The starting design was an 85-residue minibinder modelled against the iron-sulfur cluster assembly protein CyaY from Gammaproteobacteria, with its first and third helices lying across the target's beta sheet.

Target sequence: MTDSEYAQLADNTLFAIEEAVENCSVDIDYENNGGILTLTFANMSKIVINRQPPVQQLWVASKLGGFHFNYVAGQWVSDDKQATELFTVLSQLCSAQACEPVTLTSP

Starting design: RRRRRRRPYTAVELLLREWMRLPAREFLEEARRLLEEEGGRLSADDLILLVAAIKAAKSNYAPGIYPEEFEELEREAEAALEAAQ

A model of the two together, with the target as the first chain:
């Protein structure tokens, strides 16, 4: 994937996460600072989604753990043994940090 | 959309908001100051933000701008985060 294709894909993905957060039933604050997307929960805990251009990955980090995602066959998939899809991981982290069920859906 | 506004921003939160506007030297100095002076007092959430800012700045300032300092700073910040989790 070219650097330009990665940049557009990653930015579109961050925008999709923002939309999913806007559309979920839970009040989650978000802010994007130059491609660093920060989610803040009512308990003030955070999830960060950050671009990693040199390796063409997305990094997702919280106090519950960190995940790197590769774009494979049209999906962002974690590079661990579970190979979990990005919005599934985000839903799990958001549910834990919101202390209630959260489902983030990819458009 | 509602935001919580009762708590002032931490120094790391301010850096995350300003990082794109700082020259590389100033970013390195502020990030290192935060890590060295407040590293043991930074929350896991603040350390996550600091690592994110360092990774973003490293990519943004183009290859060759203080590359060893950015790598060392990133390693130290990641180690601090690991210890705090």
């Amino acid at each position: 994937m070219t650097d330009s294709e990665y940049a557009q894909l990653a930015d579109n993905t961050l925008f999709a996460i923002e939309e999913a957060v806007e559309n979920c039933s839970v009040d989650i604050d978000y802010e994007n600072n130059g491609g660093i997307l920060t989610l803040t929960f009512a308990n003030m805990s955070k999830i960060v989604i950050n671009r990693q251009p040199p390796v063409q990955q997305l990094w997702v980090a919280s106090k519950l753990g960190g995940f790197h995602f590769n774009y494979v066959a049209g999906q962002w998939v974690s590079d661990d043994k579970q190979a979990t899809e990005l919005f599934t991981v985000l839903s799990q982290l958001c549910s834990a940090q919101a202390c209630e069920p959260v489902t983030l859906t990819s458009p | 959309r509602r935001r919580r506004r009762r708590r002032p921003y931490t120094a790391v939160e301010l850096l995350l908001r300003e990082w794109m506007r700082l020259p590389a030297r100033e970013f390195l100095e502020e990030a290192r100051r935060l890590l060295e002076e407040e590293g043991g007092r930074l929350s896991a959430d603040d350390l996550i933000l600091l690592v994110a800012a360092i990774k973003a700045a490293k990519s943004n300032y183009a290859p060759g701008i203080y590359p060893e300092e950015f790598e060392e700073l990133e390693r130290e910040a990641e180690a601090a985060l690991e210890a705090a989790q």

All structures and outcomes here came from computational prediction and assessment of the interface, and none was measured.

Along binder helix 3, D45 hydrogen-bonded to the backbone of target K46, I48 sat against target V48, A61 and S62, and V51 and K55 leaned on target W59. From helix 1, L16 and W19 covered target I36, while E13 and R17 formed salt bridges with target K46 and E31, respectively. The binder's arginine-rich N-terminal tail ran beside target D29 and Y30. Each candidate carried replacements in the best binder so far, called the parent, and was compared with it.

The first candidate changed I to T at position 48 and S to K at position 59, and predicted affinity fell sharply. No reliable binding pose emerged, so the new contacts could not be read. Threonine may have been too polar for the patch around target V48 and A61, but the lysine, replacing a serine that touched target P53, could also have been responsible.

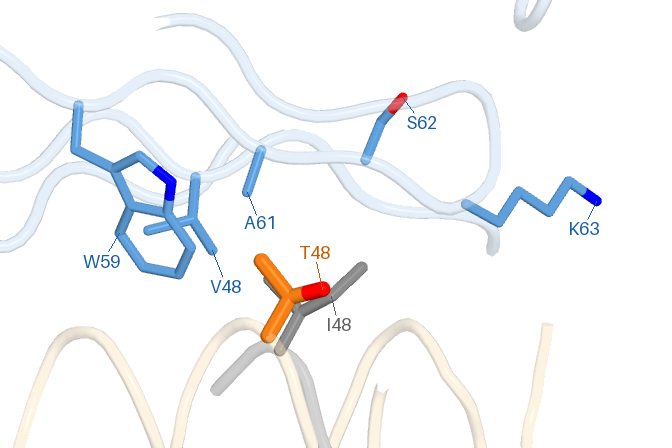
I to T at position 48, overlaid on the parent's pose, with the old side chain gray, the new one orange and target V48, W59, A61, S62 and K63 blue. Throughout, dashed lines are the polar contacts of just the one model drawn; the text counts only contacts that most of the models share.

Replacing R with H at position 3 and S with A at position 59 was predicted to be tolerated. The salt bridge from binder R3 to target D29 disappeared, and A59 had no lasting contact with target P53. Binder R4 moved against D29, which suggested that a neighbouring arginine could stand in. The parent was kept.

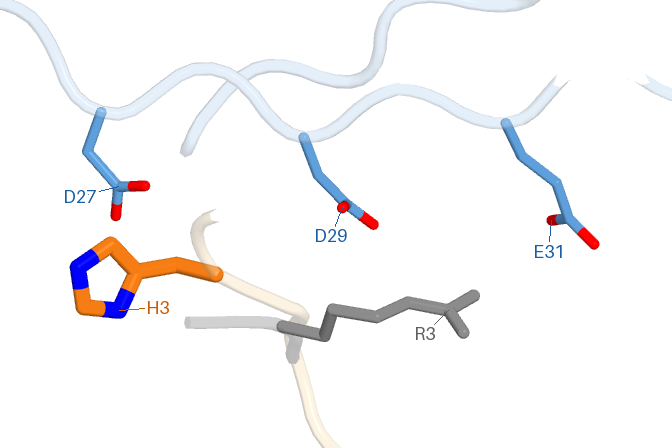
R to H at position 3, near target D27, D29 and E31.

With I to M at position 48 and A to Q at position 56, predicted affinity dropped steeply. The binder could not be placed on the target with confidence. Methionine may have fitted the site of the branched isoleucine poorly, or glutamine may have crowded target I36, where the small alanine had rested.

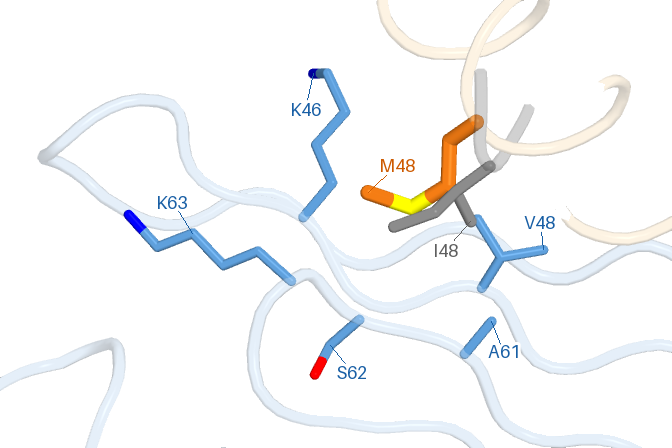
I to M at position 48, with target K46, V48, A61, S62 and K63.

The next candidate combined M to E at position 20 with V to I at position 51, and predicted affinity rose. Both positions kept their partners, E20 against target G34 and I51 against target W59. Isoleucine's extra carbon plausibly covered more of the tryptophan ring, and glutamate may have suited the interface rim, though neither was tested alone. The gain came despite lost contacts between binder R1 and target Y30 and between binder Q85 and target S62. This became the parent.

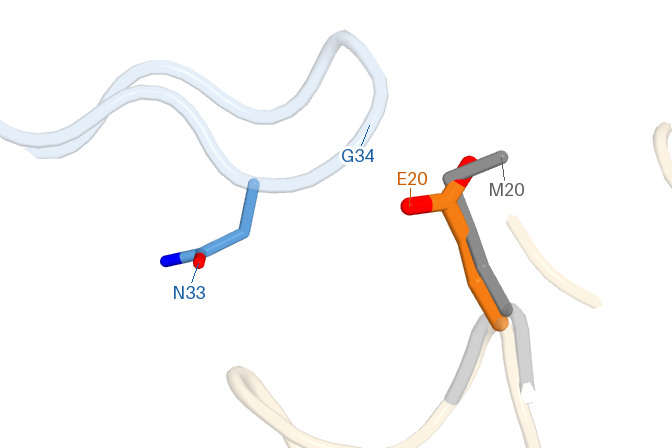
M to E at position 20, beside target N33 and G34.

Changing A to S at position 11 and K to N at position 55 was predicted to be damaging. Position 11 had no stable target contact in either form. Binder N55 hydrogen-bonded to target Q52 but gave up the lysine's contact with target W59. A long aliphatic stem against the ring was probably worth more than the new polar bond.

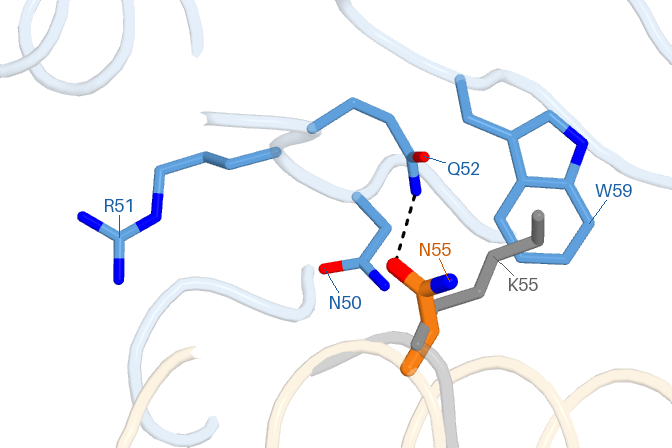
K to N at position 55, with target N50, R51, Q52 and W59.

L to V at position 16, together with S to N at position 59, was predicted to be advantageous. In the parent, L16 touched target I36, whereas V16 met both I36 and N33. Binder N59 lay against target P53 and P54, as the serine had. Valine may have seated more snugly, or asparagine may have covered the prolines more fully. Both replacements were carried forward.

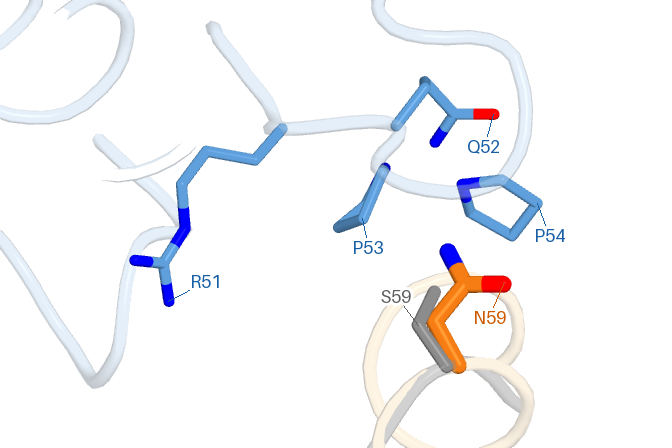
S to N at position 59, next to target R51, Q52, P53 and P54.

A candidate with K to M at position 55 and E to A at position 76 left predicted affinity about level. Methionine preserved the packing against target W59, consistent with that site needing a long side chain more than a charge. Position 76 stayed out of the interface. New salt bridges, from binder D45 to target K63 and binder D46 to target K46, brought no net benefit, and the parent stood.

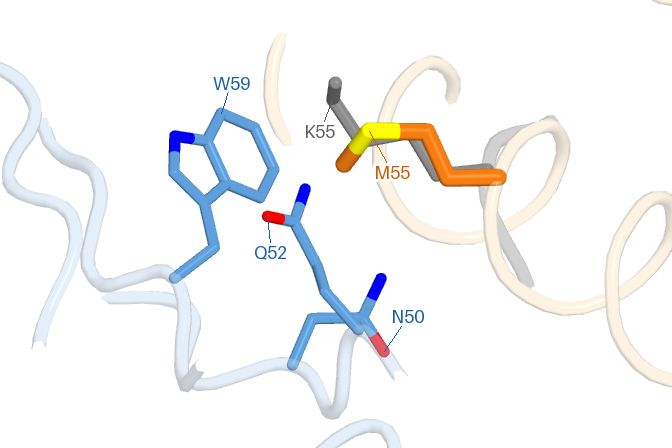
K to M at position 55, with target N50, Q52 and W59.

After R to V at position 3 and D to W at position 45, predicted affinity fell. Position 3 only grazed the target before and after. Binder W45 spread over target S45, K46, S62 and K63 but lacked the aspartate's hydrogen bond to the K46 backbone, and binder Q85 lost its bond to the backbone of target K63. Broader contact apparently did not repay the loss of those polar interactions.

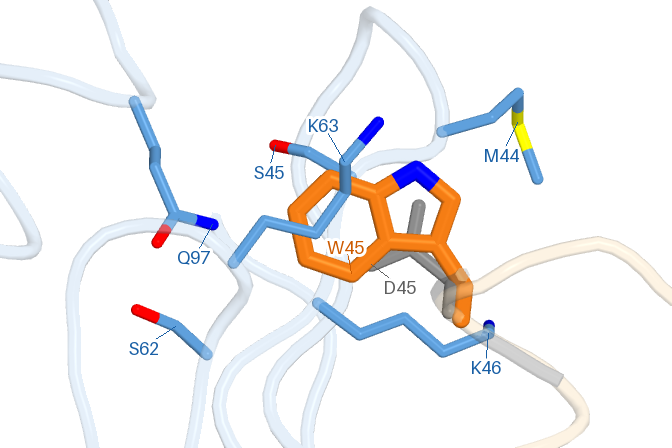
D to W at position 45, among target M44, S45, K46, S62, K63 and Q97.

D to P at position 45 and A to P at position 53 were together predicted to be severely damaging. Binder P45 stayed against target S45 and K46 without the hydrogen bond, and binder P53 pressed on target I36. Elsewhere, binder V16, W19 and I51 lost contact with target N33, G34 and W59, respectively. Proline has no amide hydrogen to donate within a helix, so distortion of helix 3 was a likely contributor.

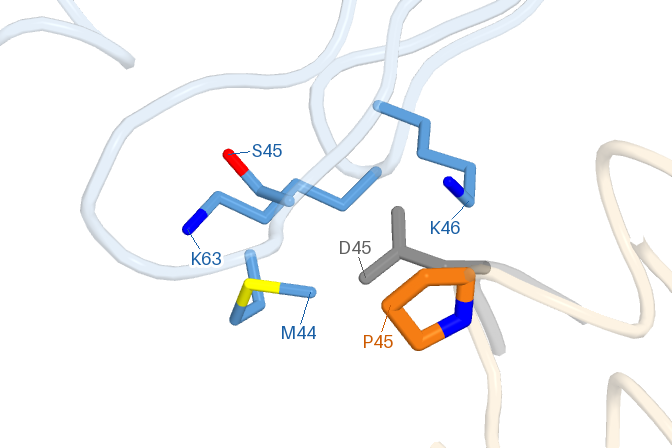
D to P at position 45, near target M44, S45, K46 and K63.

The pairing of G to D at position 40 with A to V at position 80 made no appreciable difference to predicted affinity. These positions, in binder helices 2 and 4, had no persistent contact with the target before or after. Neither replacement was retained.

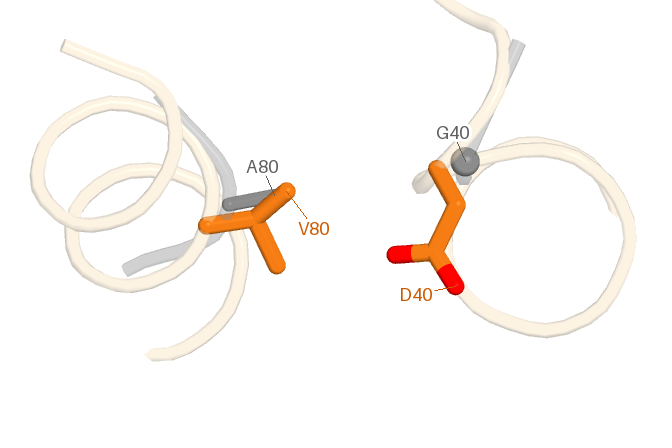
G to D at position 40 and A to V at position 80, with no target residue close enough to draw.

Next came R to S at position 2 and N to K at position 60, which raised predicted affinity. Binder S2 only brushed target D29 and Y30, and position 60 remained without a steady partner. Binder R1, however, gained a backbone-to-backbone hydrogen bond with target Y30. Serine may have let the tail settle along that strand, although a contribution from K60 could not be excluded. This candidate became the parent.

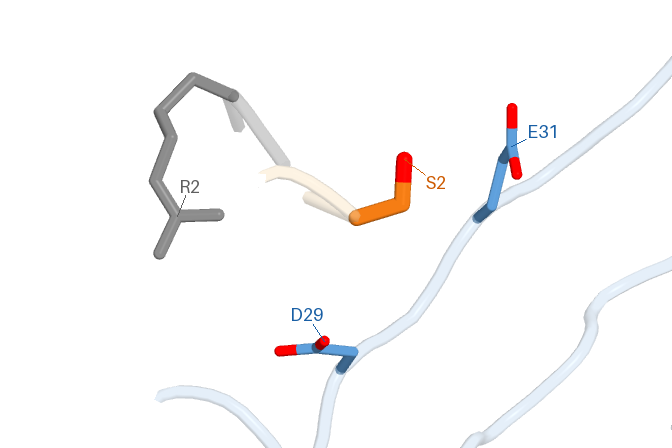
R to S at position 2, with the earlier binder overlaid on the new pose beside target D29 and E31.

Replacing R with L at position 1 and D with L at position 45 lowered predicted affinity. Binder L1 lost the bond to target Y30 and merely skimmed target D27. Binder L45 still touched target K46, but its hydrocarbon side chain could not accept a hydrogen bond. Packing between binder V16 and target N33, and between binder L49 and target T38, also lapsed. Either missing hydrogen bond could have accounted for the decline.

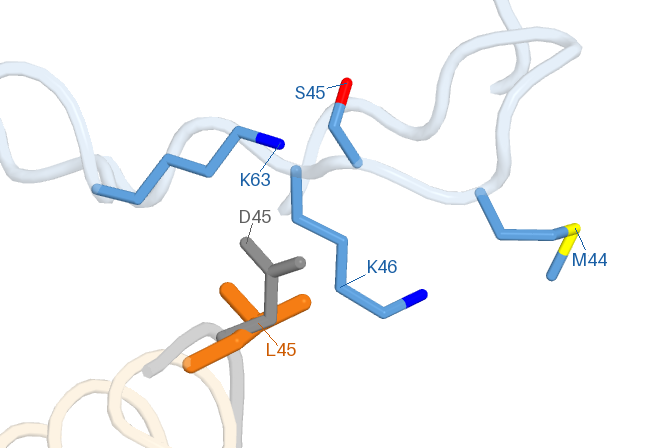
D to L at position 45, with target M44, S45, K46 and K63.

For L to K at position 49 with A to P at position 52, the predicted loss of affinity was large, and no dependable pose was found. In the parent, L49 lay across target T38, K46 and V48, and the backbone of A52 hydrogen-bonded to target N50. Burying a charge at the first site or bending the helix at the second could each have disrupted the centre of the interface.

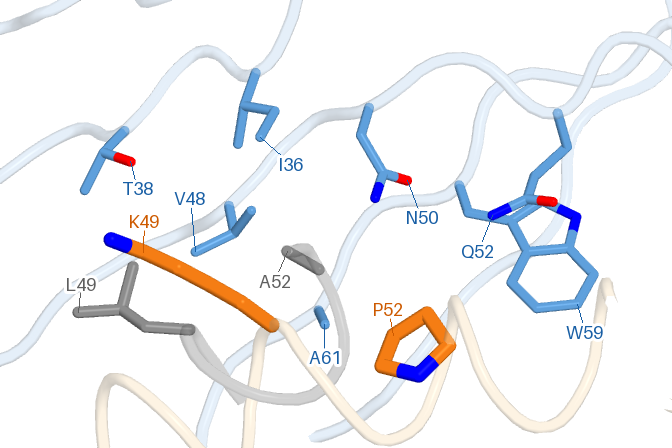
L to K at position 49 and A to P at position 52, with target residues including I36, T38, V48, N50 and W59.

R to M at position 17 and I to V at position 48 were predicted to be tolerated, and the parent was unchanged. Binder M17 gave up the salt bridge to target E31. The valine still met target V48, A61 and S62, while binder A44 took up contact with target K63. Valine resembles threonine in shape but is nonpolar, which suggested a preference for branched hydrophobic residues here, though position 48 was never changed alone.

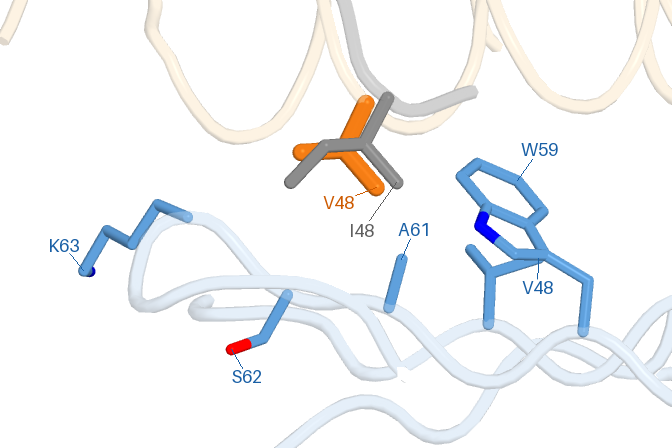
I to V at binder position 48, facing target V48, W59, A61, S62 and K63.

With V to A at position 16 and E to K at position 30, predicted affinity held steady. Alanine no longer reached target I36 and scarcely met target N33, while binder position 30 lay outside the interface. The tail shifted register, so that the backbones of binder R1 and R3 paired with target N32 and Y30, respectively. The candidate was not adopted.

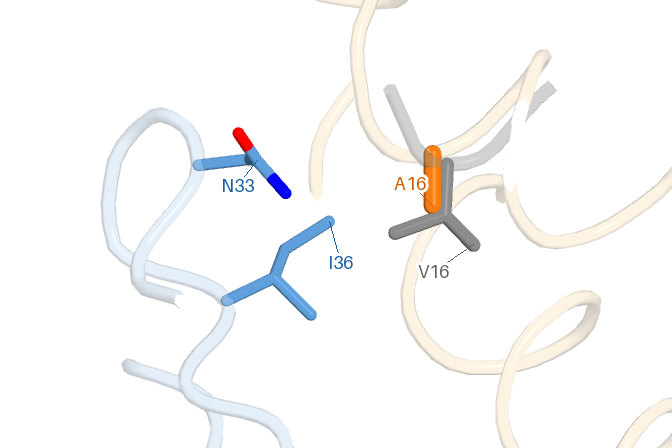
V to A at position 16, beside target N33 and I36.

V to A at position 16 recurred alongside L to F at position 81, and the pair was predicted to be neutral. Binder A16 again drew away from target I36, while F81 gained contact with target K63 and R17 settled against target E31 and N33. Both alanine candidates suggested that packing at position 16 was dispensable or readily compensated. The parent stayed.

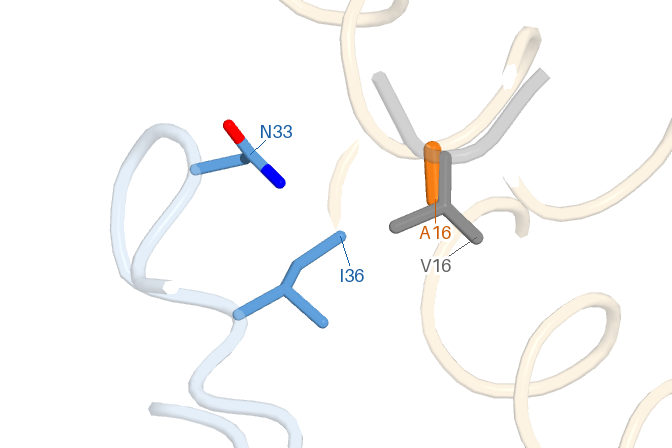
V to A at position 16 in the candidate carrying F81, with target N33 and I36.

Changing E to Q at position 13 and A to L at position 53 sent predicted affinity far down. Binder Q13 touched target K46 but could not form the salt bridge. Binder L53 pressed against target I36, which the alanine had hardly reached, while V16 lost that contact and the tail rearranged. The missing charge, crowding at I36, or both may have been the cause.

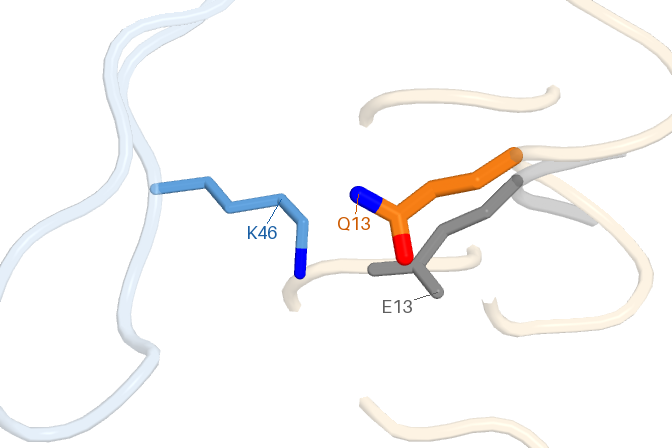
E to Q at position 13, next to target K46.

R to K at position 1 combined with L to F at position 49 was predicted to be damaging. Binder K1 lost the backbone bond to target Y30. F49 kept the leucine's partners, target T38, K46 and V48, but binder D45 lost both its packing and its hydrogen bond. The larger ring may have lifted that end of helix 3, and a new bond from binder N59 to the backbone of target R51 did not make up the difference.

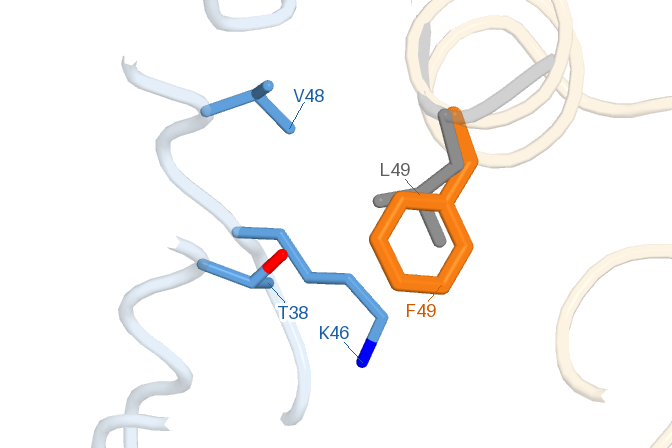
L to F at position 49, against target T38, K46 and V48.

The best design overall carried R to S at position 2, L to V at 16, M to E at 20, V to I at 51, S to N at 59 and N to K at 60. Its predicted affinity was far above that of the starting design, and its interface was modelled with confidence.

Final design: RSRRRRRPYTAVELLVREWERLPAREFLEEARRLLEEEGGRLSADDLILLIAAIKAAKNKYAPGIYPEEFEELEREAEAALEAAQ

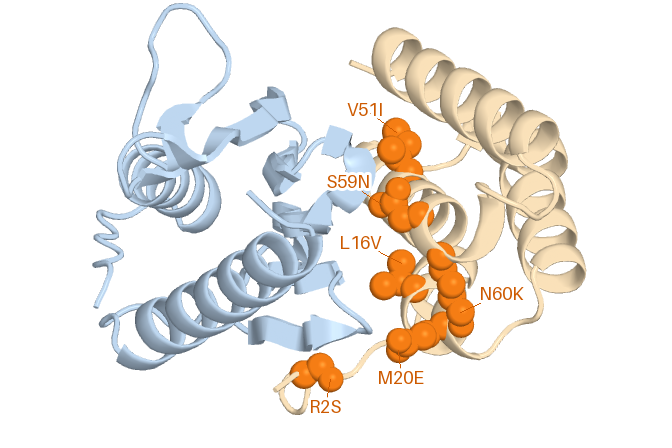
The whole final complex, with the target pale blue, the binder pale orange and side chains that differ from the start as orange spheres.

Against CyaY, the predictions favored an unbroken helix 3 laid closely on the sheet, although paired replacements left each single-position preference an inference. That helix did best with isoleucine or valine at 48 over target V48 and A61, leucine at 49, and alanines at 52, 53 and 56 near target N50 and I36. Target W59 was best covered by isoleucine at 51 and a long side chain, lysine or methionine, at 55. Asparagine at 59 suited target P53 and P54, while binder W19, never varied, lay over target G34 and I36.

Around this core, the predictions favored acidic residues at binder positions 45 and 13, engaging the backbone and the charge of target K46, and a tail able to pair its backbone with target Y30. Binder positions 3, 16 and 17 appeared more forgiving. The changes to avoid were those seen in candidates with lower predicted affinity: proline in helix 3, threonine or methionine at 48, a charge or an aromatic ring at 49, extra bulk at 53 or 56, a short polar residue at 55, and hydrophobic replacements for D45.